Designing a small binder for a ladybird PX domain

An exposed loop with oily side chains and charged neighbours poses an awkward problem. A binder has to shelter the hydrocarbon from water while leaving nearby charges and backbone groups with partners. The target here, a PX domain-containing protein from ladybird beetles (Coccinellidae), offers such a loop, with two adjacent leucines flanked by lysines and an aspartate.

The target sequence: MTQISGGEKKNLVFEIISARIQEEVNERKYVIYNLQVRHLSGNDDLRPSLIERRYSQFLNLYNSLKIEYPELLVSIDFPKKVLLGNFDNDLISTRSIGFETLLKHIAANSLLRNSKSLVIFLQEPEVTQAKELMAKNLHGQFPY

The starting design, a 64-residue minibinder: SSPFKELTREEFFALLRAFLEAGDTAMAQMLLRAYRDEPPGDDGGNEPDVMARLRDVLRRYRMQ

Every structure and outcome below is a computed prediction, not a lab measurement. Each mutant is built on the running best and compared with it, and edits always refer to binder positions.

The first mutant is F12Y+P40A+D43S. F12 rests on target L83, P40 makes a backbone hydrogen bond with target K29, and D43 meets target Y55 and forms a salt bridge with R95. Is this a gain, a loss or neutral? It is a large predicted loss, with no reliable placement on the target. An added hydroxyl, a looser backbone or a missing charge could each be responsible.

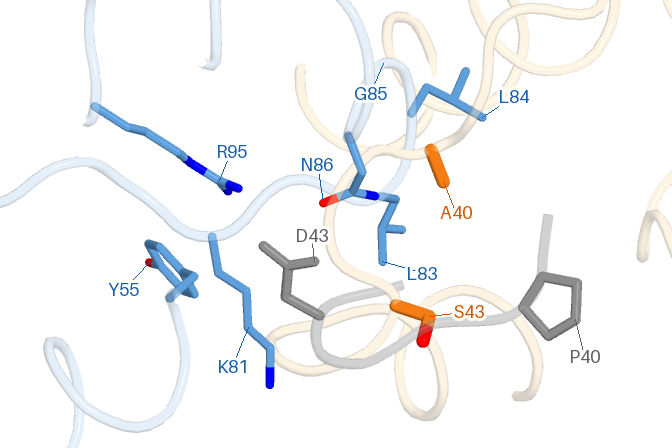
D43S and P40A laid onto the earlier pose near target Y55, N86 and R95, with old side chains gray, new ones orange and target residues blue. Here and below, any dashes link polar atoms that lie close in one sampled model; the text counts only contacts that most of the models share.

Next is L7F+G41E. L7 lies against target L84 and makes backbone hydrogen bonds with L83 and L84, while G41 only grazes target R28 and K29. How does engagement change? It is predicted to weaken, and the pose becomes uncertain. A ring at position 7 may crowd the backbone pairing, though the glutamate could also be at fault.

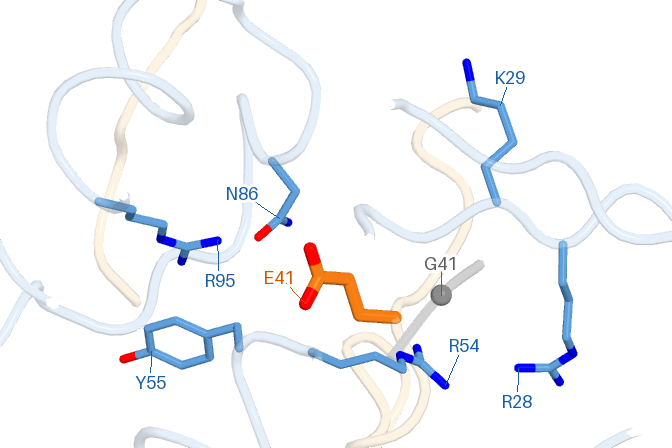
G41E with target R28, K29 and R54.

In E38Y+D43L, D43 is replaced again, along with a glutamate that touches target L84 and hydrogen bonds to the G85 and N86 backbone and the N86 side chain. Is the pair worth keeping? No, predicted binding declines sharply and no dependable pose emerges. Removing two carboxylates probably leaves several polar partners unsatisfied.

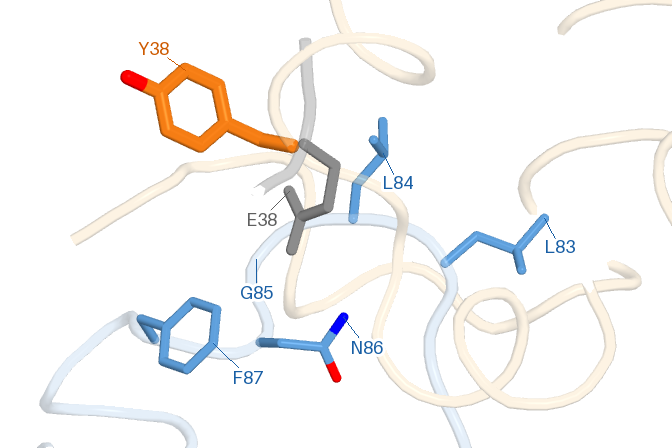
E38Y laid onto the earlier pose, beside target L84, G85 and N86.

D42K changes an aspartate that touches target Y30, forms a salt bridge with R54 and hydrogen bonds to S56. Does it cost any binding? Yes, a great deal in the prediction, and the binder has no convincing placement. Lysine probably repels the arginine, and it cannot accept hydrogen bonds as aspartate does.

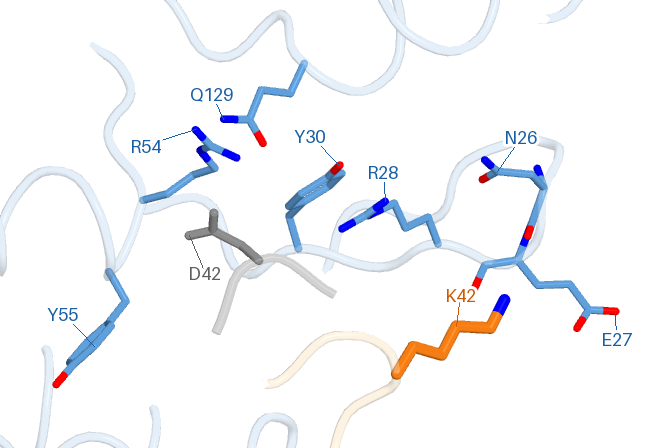
D42K laid onto the earlier pose, near target R28, Y30 and R54.

R9E+Y35L edits two helices. R9 just brushes target L83, and Y35 leans on it. Gain, loss or neutral? It is a predicted gain, and becomes the running best. E9 now sits against L83, while L35 contacts target L84. Leucine may fit this oily loop better than tyrosine, and the charge reversal may suit the target's nearby lysines, but the two effects cannot be separated.

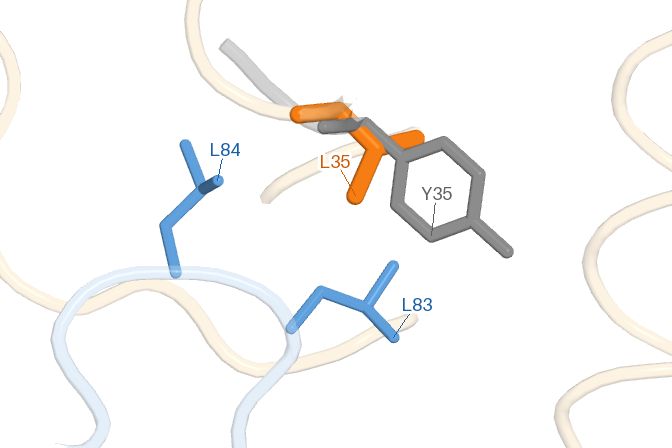
Y35L beside target L83 and L84.

T8E replaces a threonine that skims target K80 through L83. What happens to engagement? It weakens in the model. E8 touches K80 without forming a salt bridge, and binder D43 picks up target K81. These contacts do not explain the decline.

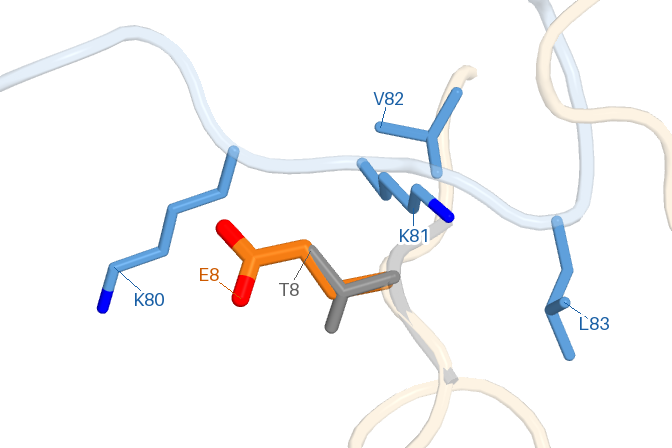
T8E with target K80 through L83, the old binder laid onto the new pose.

L7Y+D42N+D43M alters the leucine paired with target L83 and L84, the aspartate holding target R54 and S56, and the aspartate against target Y55. Would binding benefit? No, it is predicted to fall steeply, with no trustworthy pose. This mutant combines an aromatic at 7 with the removal of two negative charges, features shared with earlier losses, so blame cannot be assigned.

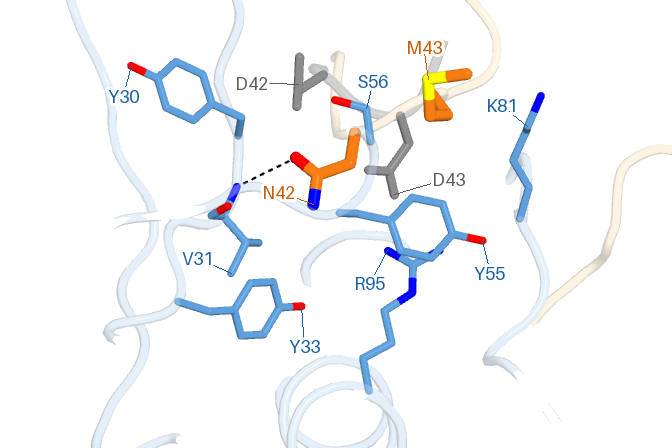
D42N and D43M near target Y30, Y55, S56 and R95.

L31R changes a second-helix leucine that has only marginal contact with target L84. Is any binding lost? Yes, the model predicts a loss. R31 finds no lasting partner, although binder T8 settles against target K80. The leucine may be supporting the binder's own fold.

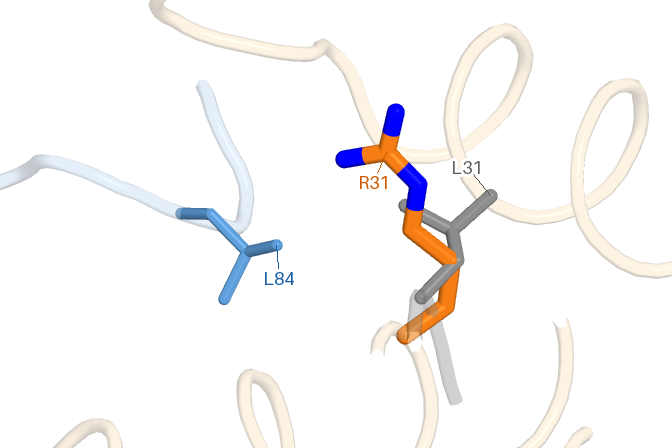
L31R with target L84.

E38K+D43E reverses the charge that hydrogen bonds to target G85 and N86, and lengthens the acid against target Y55. Is that a gain, a loss or neither? Predicted binding stays about level, and the edits are not kept. K38 touches target L83 and hydrogen bonds to its backbone and to N86. E43 keeps Y55, bonds to N86 and forms a salt bridge with target R95. The new polar links plausibly compensate for the old ones.

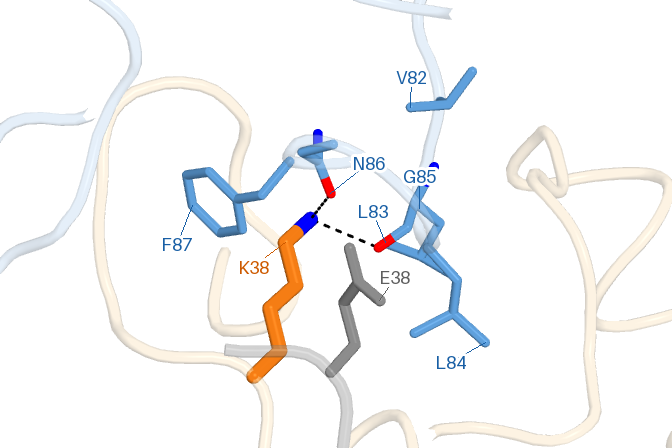
E38K along target L83 through F87.

E9V+L35K replaces the glutamate against target L83 and the leucine against L84. How does engagement respond? It is predicted to weaken. Both new residues touch L83, so position 35 has left L84. A charged lysine is probably a poor cover for these leucines, though losing the acid at 9 may matter too.

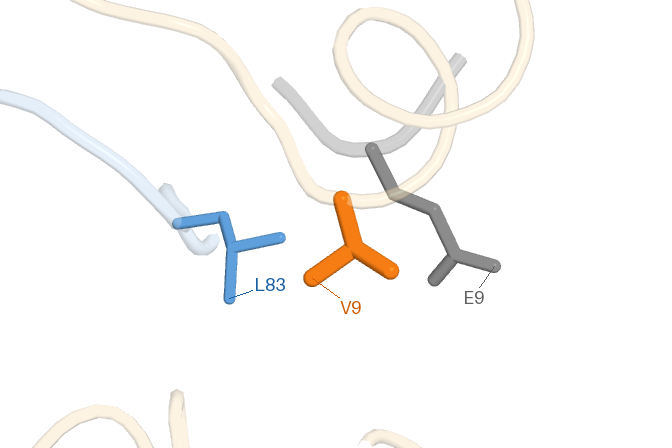
E9V beside target L83.

L7V trims one carbon from the residue that rests on target L84 and pairs with the L83 and L84 backbone. Is it worth adopting? Yes, predicted binding improves, making this the running best. V7 keeps those contacts, while binder F4 reaches L84, E6 adds a backbone hydrogen bond to it, and T8 meets target K80. Valine is compact and favors an extended backbone, which may let the segment lie closer. That would also fit the losses in mutants with aromatics here.

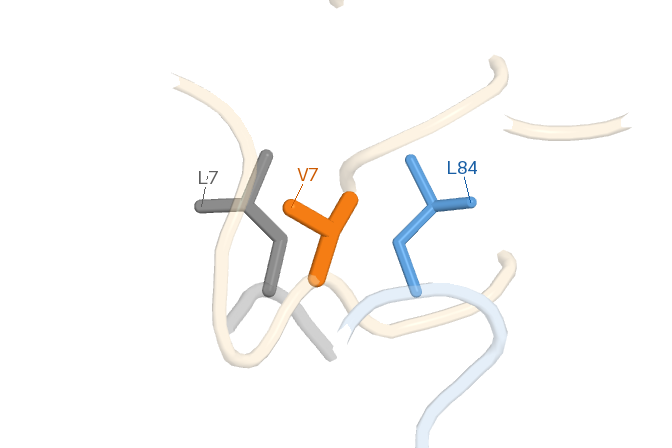
L7V beside target L84.

E38L+P39W+G41E rewrites the exit from the second helix. E38 touches target L84 and F87 and bonds to G85 and N86, P39 rests on target K29 and F87, and G41 grazes target R28 and Y30. Does binding suffer? Yes, it is predicted to drop. L38 loses the hydrogen bonds, and W39 moves to target L83. E41 gains backbone bonds to target K29 and R54 and salt bridges with R54 and K131, but sits near the like charge of target E27. The new links apparently do not repay what is disturbed.

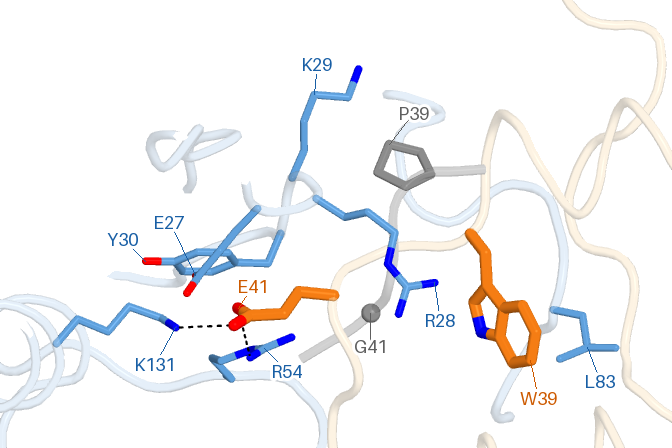
G41E and P39W with target E27, K29, R54, L83 and K131.

T8D+E9D+L35V changes residues that touch target K80, brush L83 and rest on L84, respectively. Gain, loss or neutral? It is a large predicted loss. D8 forms a salt bridge with K80, D9 touches L83 and V35 stays on L84, but binder F12 loses L84. Aspartate and valine are poorer helix formers than glutamate and leucine, so the helices may hold the loop less well.

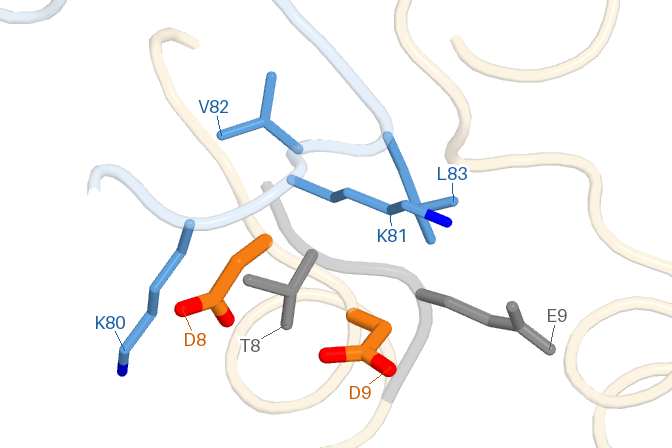
T8D and E9D with target K80 through L83.

E6L replaces a glutamate that bonds to the target L84 backbone and touches L91, but lies near the negative charge of target D88. How does engagement change? It weakens in the prediction. L6 contacts target G85, D88 and L91, and binder E47 finds target K81, but the backbone bond disappears and binder F12 again loses L84. Seating this segment seems to matter more than relieving the repulsion.

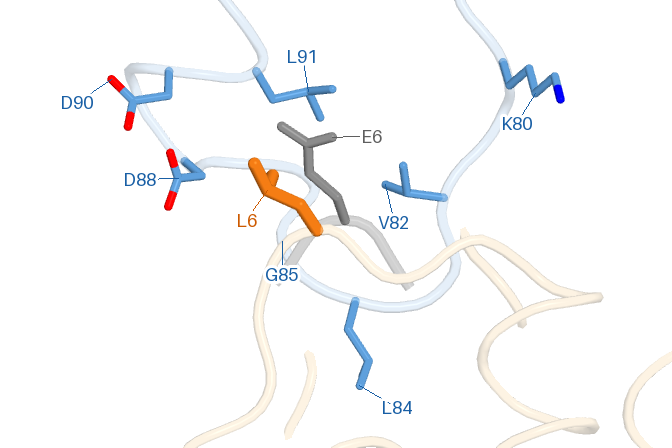
E6L among target L84, G85, D88 and L91.

In P39M+G41A+V50L, the proline rests on target K29 and F87, the glycine skims target R28 and Y30, and the valine touches target L83. Are these worth keeping? Yes, predicted binding improves, and this becomes the running best. The pose shifts, and binder E38 gives up its bonds to target N86. A41 nestles against R28 and Y30, with backbone bonds to target K29 and R54, and L50 stays on L83. M39 and binder L35 reach target F142, while binder L32 meets target Y144. This second hydrophobic patch probably helps, though no single edit can take the credit.

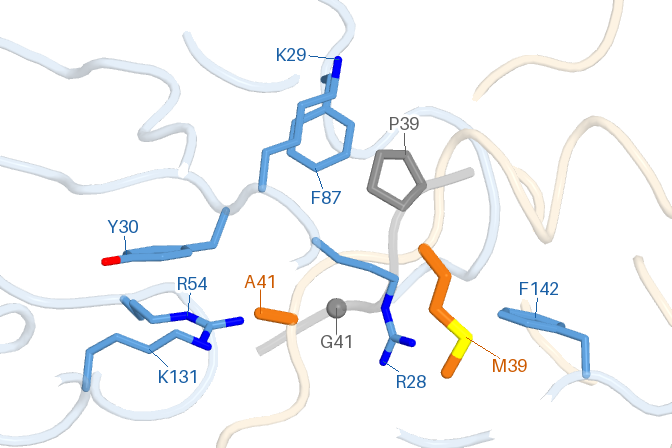
G41A and P39M with target R28, K29, Y30, R54 and F142.

Q64F changes the binder's last residue, which has only fleeting contact with target P143. Does that cost binding? No, predicted binding is about the same, and the edit is not carried forward. F64 rests on target Y144, but a contact between two mobile chain ends may be worth little.

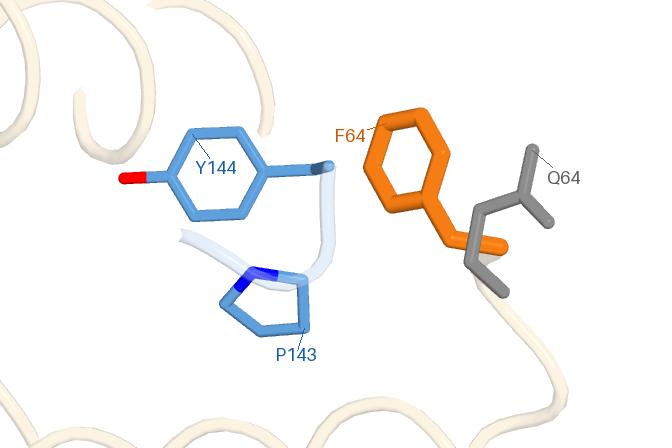
Q64F with target P143 and Y144.

L32E replaces a leucine that lies against target Y144 and hydrogen bonds to it through its own backbone. Is this a gain, a loss or neutral? It is a predicted loss. E32 has no persistent target contact, binder L35 and R36 lose target F142, and R36 loses its bond to the Y144 backbone. The leucine probably anchors this aromatic patch in a way a charged residue cannot.

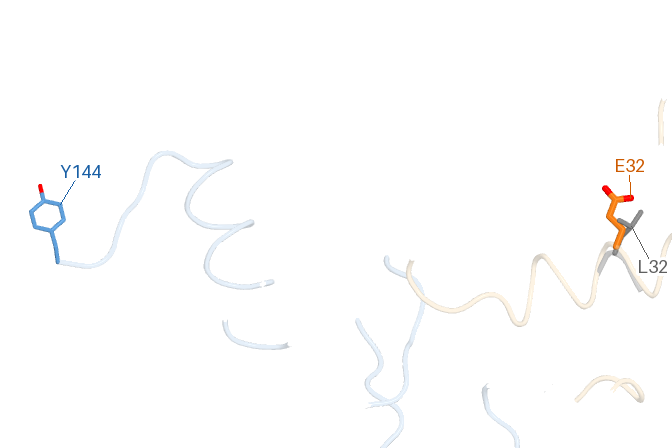
L32E beside target Y144.

V7L+L35A+E47D changes the valine paired with target L83 and L84, the leucine spanning target L83, L84 and F142, and a glutamate that forms a salt bridge with target R28. What happens to engagement? It is predicted to weaken. L7 keeps its contacts, A35 retains only F142, and D47 switches to target K81. Despite some new contacts elsewhere, binder E6 loses target L84 and L91, and E9 loses L83. The likely cause is a looser hold on the leucine loop, consistent with the earlier gain from valine at 7.

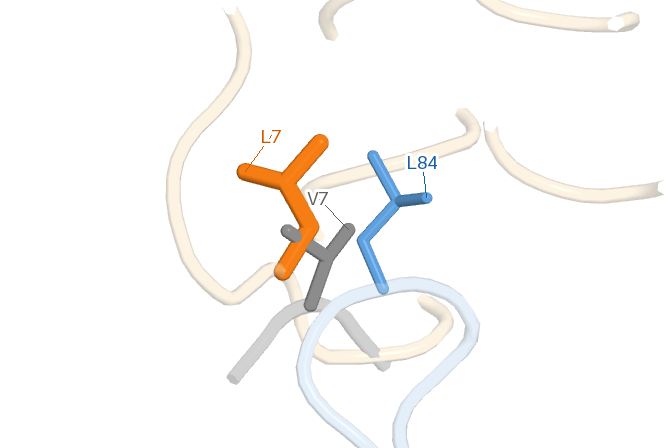
V7L beside target L84.

The overall best carries L7V+R9E+Y35L+P39M+G41A+V50L. It is predicted to bind far better than the start, with a confidently modelled interface.

Its sequence: SSPFKEVTEEEFFALLRAFLEAGDTAMAQMLLRALRDEMPADDGGNEPDLMARLRDVLRRYRMQ

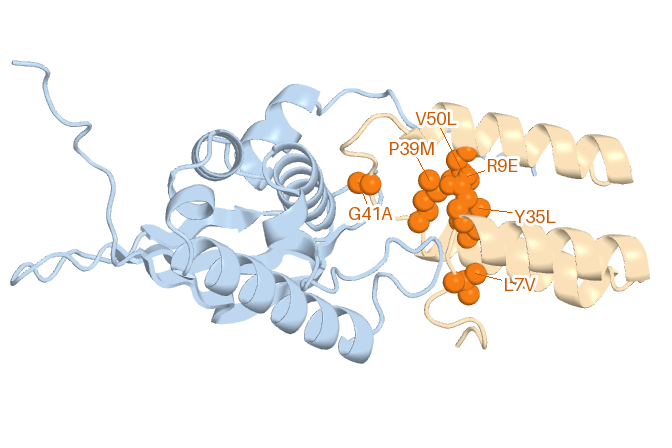
The final complex, with the target pale blue, the binder pale orange and side chains that differ from the start as orange spheres.

The predictions favor a binder that encloses target L83 and L84. Binder positions 6 and 7 pair with that loop's backbone, with glutamate preferred to leucine at 6 and compact valine best at 7. Hydrophobic F4, F12, A34, L35 and L50 surround the two leucines. L35 also reaches the target's F142 to Y144 patch, which is covered by L32, M39, M51, L54 and L58, with R36 bonding to the Y144 backbone.

Along the polar edge, the predictions favor an acidic binder loop facing target R54 and S56, a role held by D42 at the start and D43 in the final pose. A41 supplies backbone bonds, E47 pairs with target R28, and position 38 fares best in mutants that keep a long, hydrogen-bonding side chain. They disfavor charges replacing the leucines at 31 and 32, an acid at 8, and lysine at 42. With less certainty, because the edits came in groups, they also disfavor aromatics at 7, glutamate at 41, a small or charged residue at 35, and removing the acid at 43.